A binder for ribosomal RNA large subunit methyltransferase H faced a chemically mixed site, where oily and aromatic side chains lay among charged groups on helices and loops. The problem was to cover the nonpolar surface without burying a charge or leaving a polar group without a partner. All structures and outcomes here were computed by a model, and none was measured.

The target sequence: MNLTLAAIGRLKSQEPEHILTLDWMGRADAMGKPLGFKSVRLMEVDPRLREPDRDKEAAALLAAIEPGSFIIALDERGDTPGSVRFANRLAALRDQGTRQVVLVIGGPDGHGEALKRAAHQSLAFGSWTWPHKLVRAMAAEQIYRAIAILSGTPYHRV

The starting binder, a 64-residue miniprotein: SDLTLSEIFVNILIDYRNAEKKKGNILTYSEAFEAIKEKLKENGYDELDIFLAKAIAKFLDSQE

Computed backbone of the complex, before any changes:
Amino acid sequence: MNLTLAAIGRLKSQEPEHILTLDWMGRADAMGKPLGFKSVRLMEVDPRLREPDRDKEAAALLAAIEPGSFIIALDERGDTPGSVRFANRLAALRDQGTRQVVLVIGGPDGHGEALKRAAHQSLAFGSWTWPHKLVRAMAAEQIYRAIAILSGTPYHRV
Amino acid sequence: SDLTLSEIFVNILIDYRNAEKKKGNILTYSEAFEAIKEKLKENGYDELDIFLAKAIAKFLDSQE
């Protein structure tokens, strides 16, 4: 099964949020291969808008997502399953024969209606309203944590 | 633990800042991060974890 983190906007290579995102996605990709996760990657979608427009952003995201993908919208109104339940959802989708799961981060104003209607699930990362750039780094860490849980590798830092 | 790494660092920064406030030391979250950075490294947090903790401290400061 392929995992894709899709985000509106491109970050520069030196931005801390981009460095963190790419490192966790790379760790998740390497660890996930023996577990049946063929790829774990970031997809940046740039609609080249002068101003945020969530309807145009949703259209650009849906155009970039492969047809038949299982879409999880990252939305503050989504459920908060915790890391173990999120890992088990990914494993269940893999075991059902899902070809691709796409976690979708919208623009700064959230998701457009077309993306919300296309989403199979909605997810939130805790109760905090995070800055838009930091959300993708947090999503990447959650993906890595989920893969680490499924591997039985200890990933605990308290 | 069901806490994400980001939630762990939020809790660490809040708890440290509150403990210092009880001693009479008023810190920003960025100052709290700099004060605990070496202890985080000693507790096995790598350079990317430390970088995330710094980014979170800056975010928490922007919310005040």
């Amino acid at each position: 099964m392929n995992l894709t983190l899709a985000a509106i906007g491109r970050l520069k290579s030196q931005e801390p949020e981009h460095i963190l995102t790419l490192d966790w996605m790379g760790r998740a990709d390497a660890m996930g291969k023996p577990l049946g996760f063929k790829s774990v990657r970031l997809m940046e979608v740039d609609p080249r808008l002068r101003e945020p427009d969530r309807d145009k952003e949703a259209a650009a995201l849906l155009a970039a997502i492969e047809p038949g993908s299982f879409i999880i919208a990252l939305d503050e109104r989504g459920d908060t399953p915790g890391s173990v339940r999120f890992a088990n959802r990914l494993a269940a989708l893999r075991d059902q024969g899902t070809r691709q799961v796409v976690l979708v981060i919208g623009g700064p104003d959230g998701h457009g209606e077309a993306l919300k209607r296309a989403a199979h699930q909605s997810l939130a990362f805790g109760s905090w309203t995070w800055p838009h750039k930091l959300v993708r780094a947090m999503a990447a860490e959650q993906i890595y944590r989920a893969i680490a849980i499924l591997s039985g590798t200890p990933y605990h830092r308290v | 633990s069901d806490l994400t790494l980001s939630e762990i660092f939020v809790n660490i920064l809040i708890d440290y800042r509150n403990a210092e406030k009880k001693k009479g030391n008023i810190l920003t979250y960025s100052e709290a991060f700099e004060a605990i950075k070496e202890k985080l490294k000693e507790n096995g947090y790598d350079e990317l974890d430390i970088f995330l903790a710094k980014a979170i401290a800056k975010f928490l400061d922007s919310q005040e």

The model could not place this starting binder on the target with confidence. Each variant was built on, and compared with, the best design so far, called the template.

## Variant 1: L48E

L48E, in the binder's third helix, made binding less likely by the model. It traded a nonpolar side chain for a carboxylate, which is costly to remove from water. Neither design had a reliable placement, however, so no contact could explain the decline. Leucine stayed.

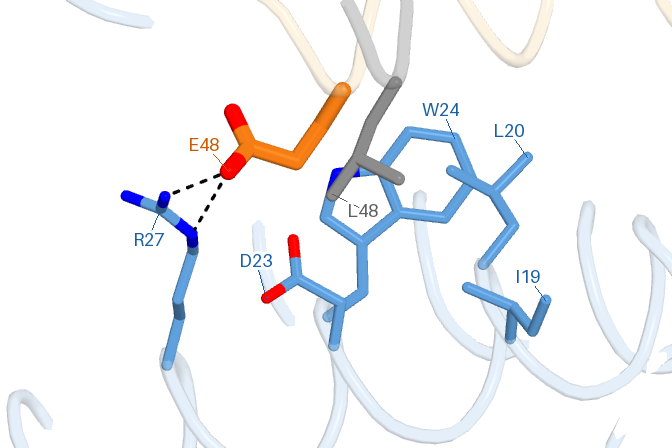
The L48E substitution is shown near target I19, L20, D23, W24 and R27, with the old side chain gray, the new one orange and target residues blue. The close-ups each come from a single predicted structure, whose polar contacts are dashed; only those that persist from model to model count as bonds in the text.

## Variant 2: G44W

With G44W, in a binder loop, the predicted chance of binding fell. Again there was no trustworthy pose to interpret. Glycine allows backbone angles that tryptophan adopts poorly, so the loop may have been strained. Glycine was retained.

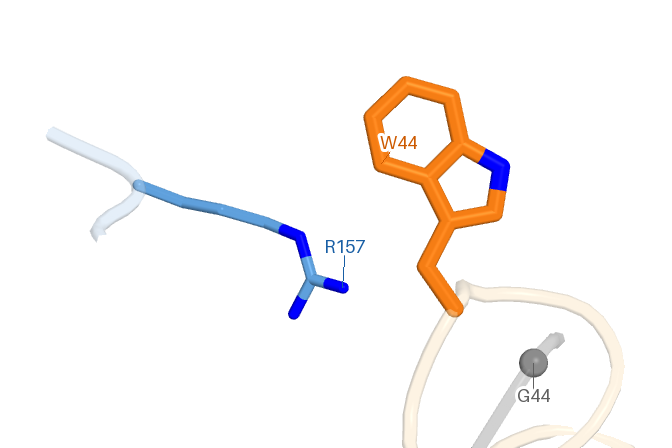
The G44W substitution is shown near target R157.

## Variant 3: D49E

D49E, in the third helix, gave a binder that the model found more likely to bind. A confident pose emerged, with E49 resting against target Y155. Glutamate has the same charge as aspartate, but reaches one methylene farther and suits a helix better. Either property could have helped, and this variant became the template.

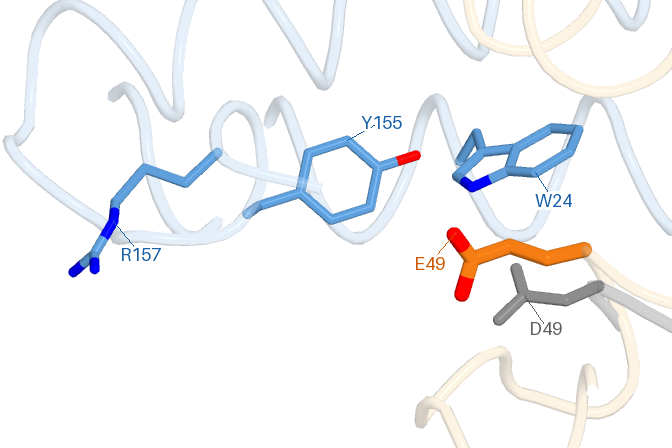
The D49E substitution is shown with target W24, Y155 and R157.

## Variant 4: E49A

E49A, at the same helical position, lowered the modelled likelihood of binding, and the confident pose disappeared. Alanine favors helices too, so helix preference alone was an unlikely explanation for glutamate's advantage. Since short side chains had fared worse whether charged or neutral, reach toward target Y155 probably mattered. E49 remained.

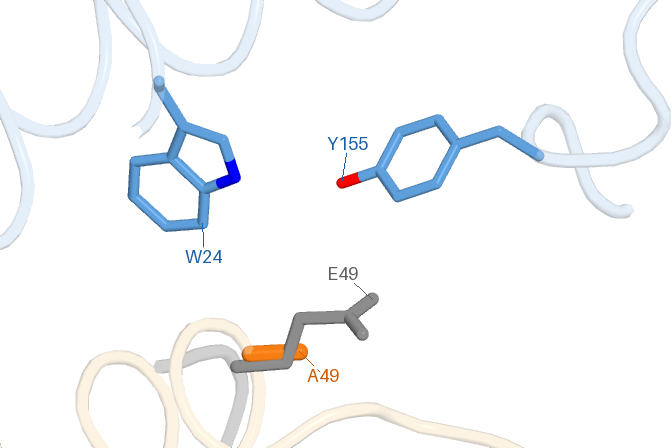
The E49A substitution is shown with target W24 and Y155.

## Variant 5: Y45W

Y45W, in the loop before the third helix, left the binder about as likely to bind, by the model. Tyrosine had made no consistent target contact in this template, and tryptophan only grazed target R157. Meanwhile, binder S6 lost its packing on target W130, and binder L52 on target M138. The larger ring brought no net benefit and was not adopted.

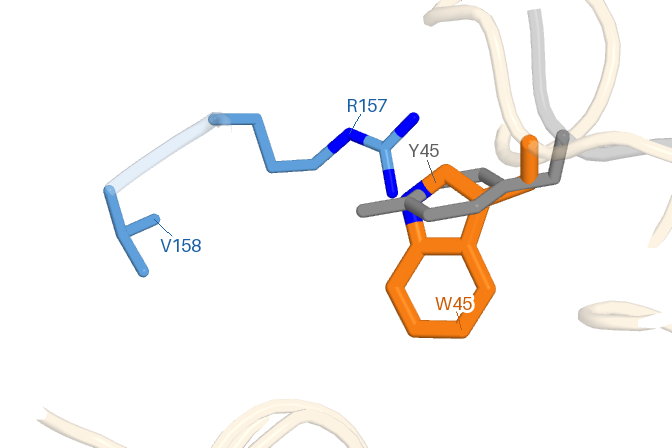
The Y45W substitution is shown with target R157 and V158.

## Variant 6: D2S/L5M/L52F

D2S/L5M/L52F altered the N-terminal loop, first helix and third helix, with little change in the predicted likelihood of binding. Serine brushed target G82 and S83, as aspartate had. M5 kept the contact with target E141 and added Y155, while F52 added target L20 to its existing partners W24 and M138. Binder I56, though, came away from target W130 and M138. Gains and losses may have cancelled, and the template stood.

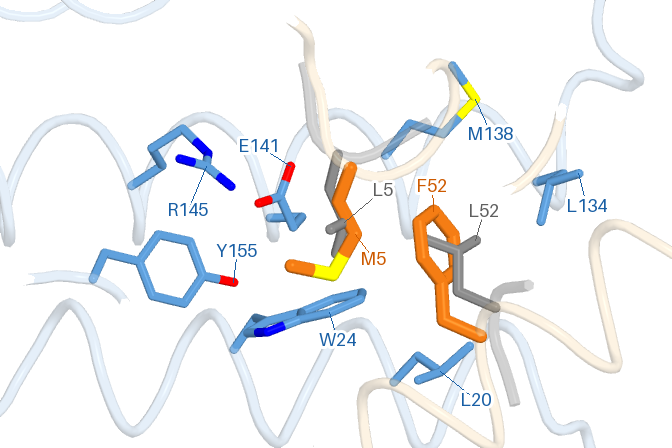
The L52F and L5M substitutions are shown with target L20, W24, L134, M138, E141, R145 and Y155.

## Variant 7: D2A

After D2A, in the N-terminal loop, the model rated binding about equally likely. Aspartate had only skimmed target G82 and S83, and alanine skimmed S83. Elsewhere, binder L52 picked up target L20. The aspartate's carboxylate apparently contributed little where it sat, but removing it offered no advantage, so D2 stayed.

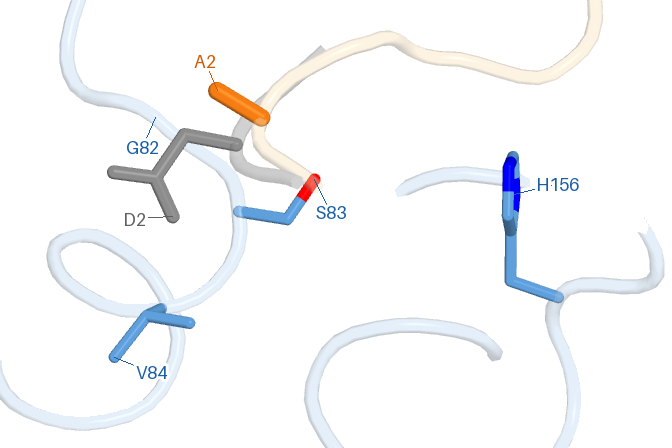
The D2A substitution is shown with target G82, S83, V84 and H156.

## Variant 8: L52F

L52F alone, in the third helix, made the binder far more likely to bind, by the model. Leucine had packed against target W24 and M138, and phenylalanine extended to L20 as well. Binder F51 also gained target I19, and binder F59 gained target L134, although binder I56 lost target M138. The broad ring probably filled this hydrophobic patch better and seated the whole helix.

This became the template. It also suggested that D2S, L5M or both had masked the benefit of F52 in variant 6.

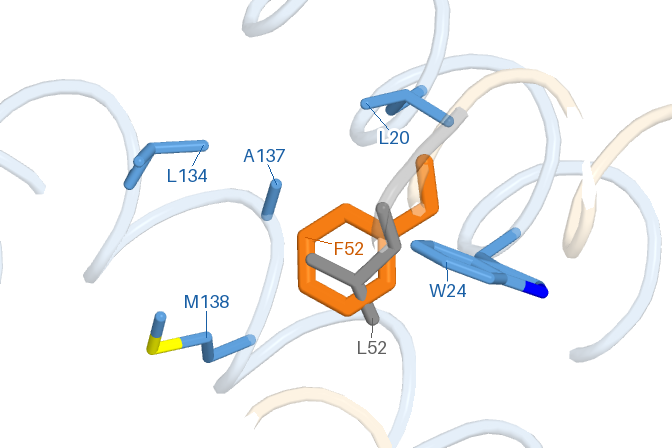
The L52F substitution is shown with target L20, W24, L134, A137 and M138.

## Variant 9: Y45L

Binding became less likely in the model with Y45L, in the loop before the third helix. In this template tyrosine lay against target R157, and leucine did too. Binder D2 and T4 gained contacts, but binder L48 lost target R27 and binder F51 lost target I19. An aromatic face may suit arginine's flat, charged end better than leucine does, consistent with the earlier tolerance of tryptophan. Y45 was kept.

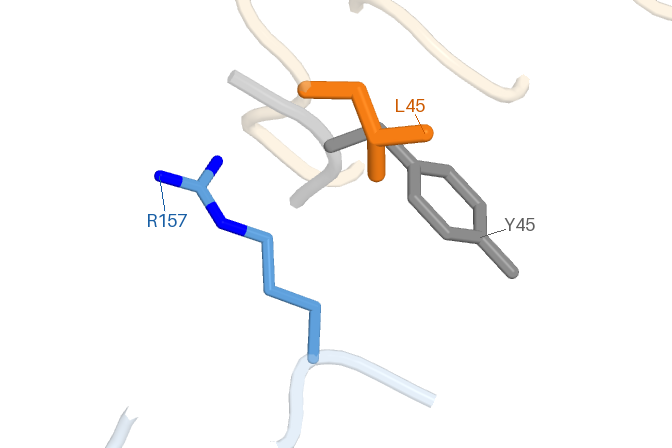
The Y45L substitution is shown with target R157.

## Variant 10: Y45D/L48Y/E49K

Y45D/L48Y/E49K, spanning that loop and the third helix, left the binder much less likely to bind, by the model. The pose shifted. D45 gave up target R157 and merely grazed V158. L48 had covered target L20, D23, W24 and R27, whereas tyrosine met I19 and L20. E49 had packed on target Y155 and formed a salt bridge with R157, while lysine made only glancing contacts with L20 and Y155.

The backbone hydrogen bond from binder G44 to target R157 also broke. Placing a positive charge near that arginine was a plausible cause, but no substitution was isolated, and none was carried forward.

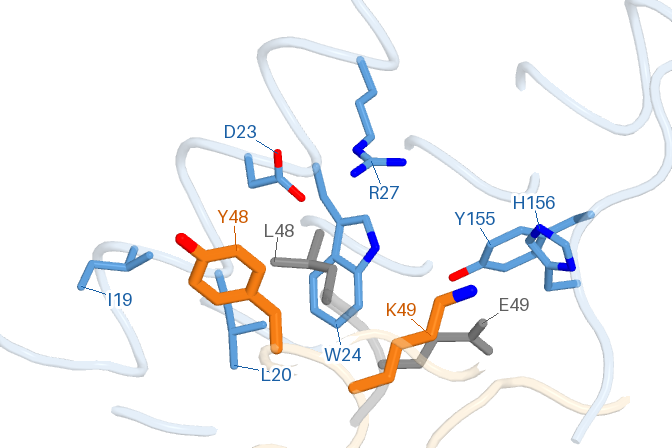
The L48Y and E49K substitutions are shown with target I19, L20, D23, W24, R27, Y155 and H156.

## Variant 11: F51K

F51K, in the third helix, reduced the computed likelihood of binding. Phenylalanine had covered target P16, I19 and L20, but lysine scarcely reached L20. A new contact between binder D2 and target G82 did not compensate. The cost could have come from lost packing, from a charge beside nonpolar residues, or from both. The template kept F51.

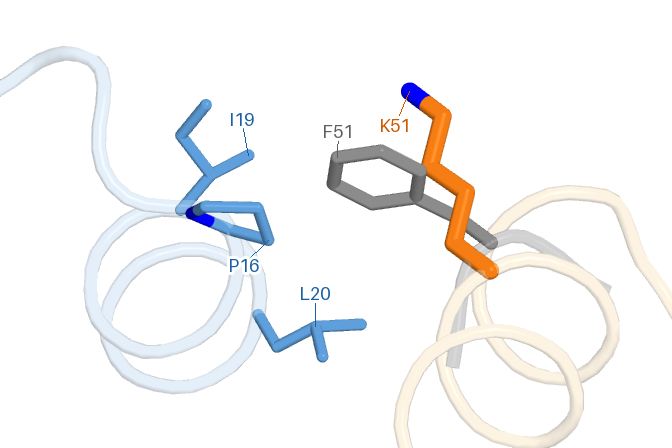
The F51K substitution is shown with target P16, I19 and L20.

## Variant 12: D2E

With D2E, in the N-terminal loop, the model judged the binder more likely to bind. Aspartate had only brushed target H156 in this template. Glutamate settled against target G82 and S83, hydrogen bonding to both the backbone and side chain of S83. The extra methylene probably brought the carboxylate within range of these donors, which would also explain why removing the shorter aspartate had cost little. E2 joined the template.

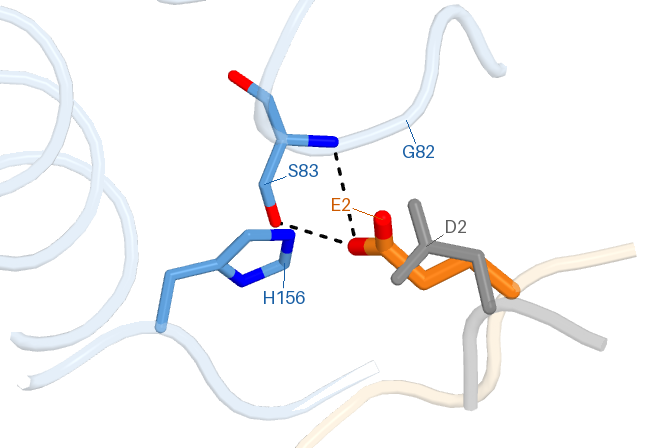
The D2E substitution is shown with target G82, S83 and H156.

## Variant 13: L5M/L48I/E49L

L5M/L48I/E49L, in the first and third helices, sharply lowered the predicted chance of binding. M5 preserved leucine's packing on target W24 and E141 and added a backbone hydrogen bond to E141. I48 touched target I19 and L20 but abandoned D23, W24 and R27. L49 lay against target R157, without the salt bridge or the Y155 contact.

Farther away, binder E2, E7 and F59 lost interactions with target S83, S127 and L134, respectively. Isoleucine's different branching and the missing carboxylate were both plausible causes, but could not be separated from each other or from L5M. The template was unchanged.

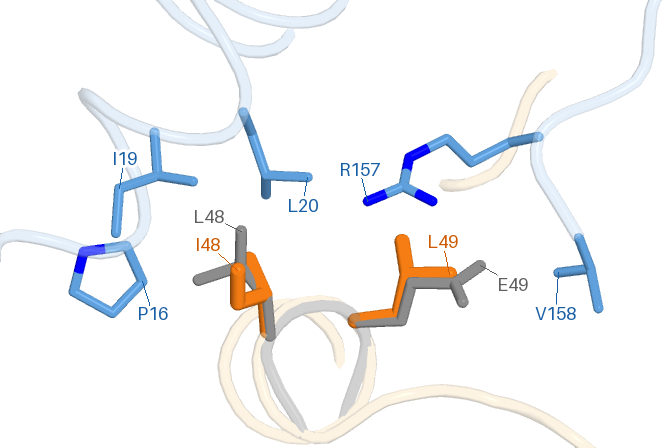
The L48I and E49L substitutions are shown with target P16, I19, L20, R157 and V158, the old binder laid onto the new pose.

## Variant 14: F59L

F59L, late in the third helix, made binding far less likely by the model. Phenylalanine had spanned target W130, P131 and L134, while leucine held only P131. Binder F52 also lost target M138, and binder I56 lost target W130. Hydrophobicity alone seemed insufficient here, and the ring's breadth probably helped hold this end of the helix down. F59 stayed.

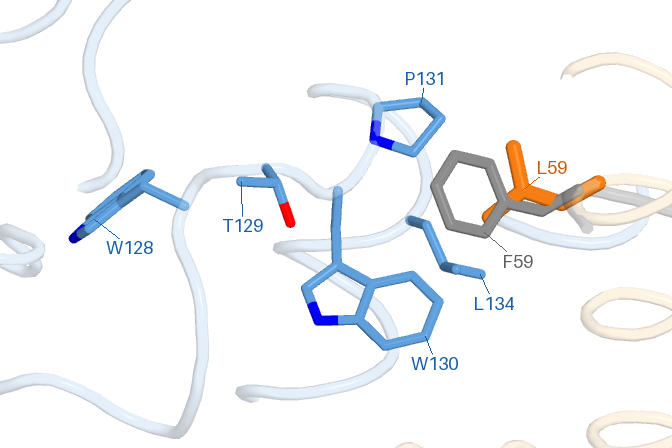
The F59L substitution is shown with target W128, T129, W130, P131 and L134.

## Variant 15: L5P

The model found the binder much less likely to bind after L5P, in the first helix. Proline kept the contact with target E141 but lost W24, and binder E2 no longer packed on target G82 and S83. Proline lacks leucine's reach and restricts the backbone, so it may have both uncovered the tryptophan and displaced the neighboring loop. L5 was retained.

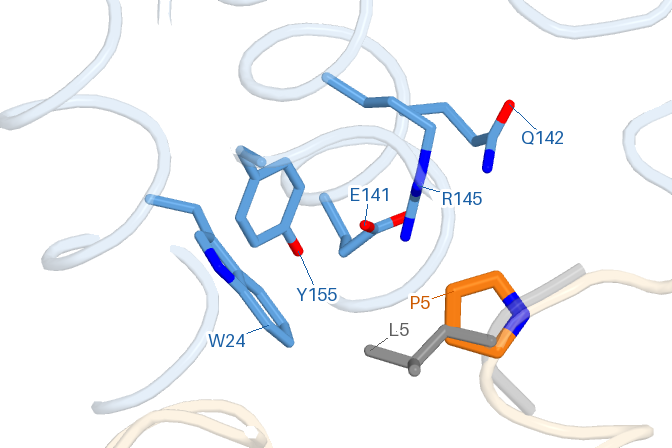
The L5P substitution is shown with target W24, E141, Q142, R145 and Y155.

## Variant 16: S6A/F51S/F59Y

S6A/F51S/F59Y, in the first and third helices, raised the modelled likelihood of binding. A6 packed on target W130 and M138, as serine had, and Y59 preserved the ring's contacts with target W130, P131 and L134. S51 surrendered phenylalanine's packing and only grazed target L20. Elsewhere, binder F52 gained target A137, and binder I56 gained target L134.

Alanine may have suited its nonpolar surroundings better than serine, but no single substitution could be credited. The result did show that a ring at binder position 51 was dispensable in this combination. All three were carried forward.

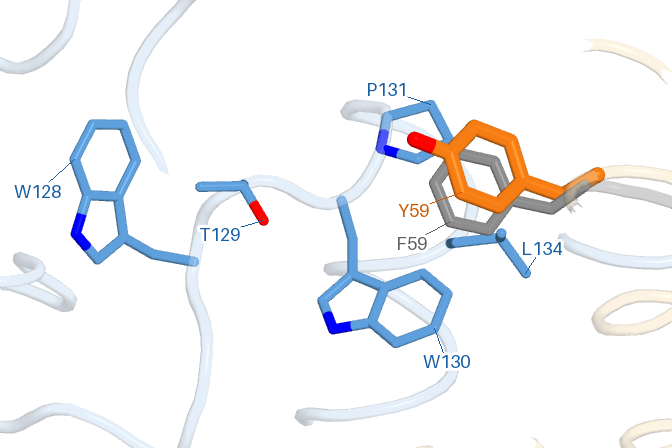
The F59Y substitution is shown with target W128, T129, W130, P131 and L134.

## The final design

Variant 16 was the best design overall, carrying D2E/S6A/D49E/F51S/L52F/F59Y. By the model, it was far more likely to bind than the starting binder and had a confident interface.

Its sequence: SELTLAEIFVNILIDYRNAEKKKGNILTYSEAFEAIKEKLKENGYDELEISFAKAIAKYLDSQE

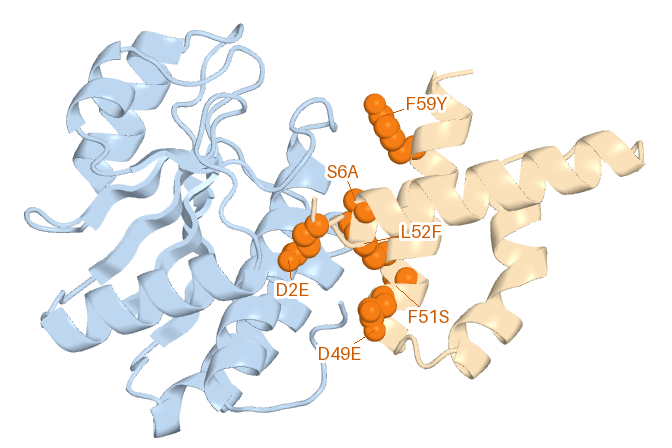
The whole final complex is shown with the target pale blue, the binder pale orange and side chains that differ from the start as orange spheres.

## What this target wanted

The predictions favored a hydrophobic face on the binder's third helix, with phenylalanine at 52 against target L20, W24, A137 and M138, and an aromatic ring at 59 against target W130, P131 and L134. Binder L48 and I56 extended this face, while L5, A6 and V10 in the first helix packed around target W24, W130 and M138.

Around that core, they favored glutamate over aspartate at binder positions 2 and 49, reaching target S83 and Y155, respectively. Binder G44 and an aromatic residue at 45 suited target R157. The final model also included a salt bridge from binder D46 to target R27 and a hydrogen bond from binder E7 to the backbone of target S127, though neither binder position was varied.

The predictions argued against proline at binder position 5, tryptophan at 44, leucine at 45 or 59, glutamate at 48, alanine at 49 and lysine at 51. Other replacements at 48 and 49 fared badly but were tested only in combinations.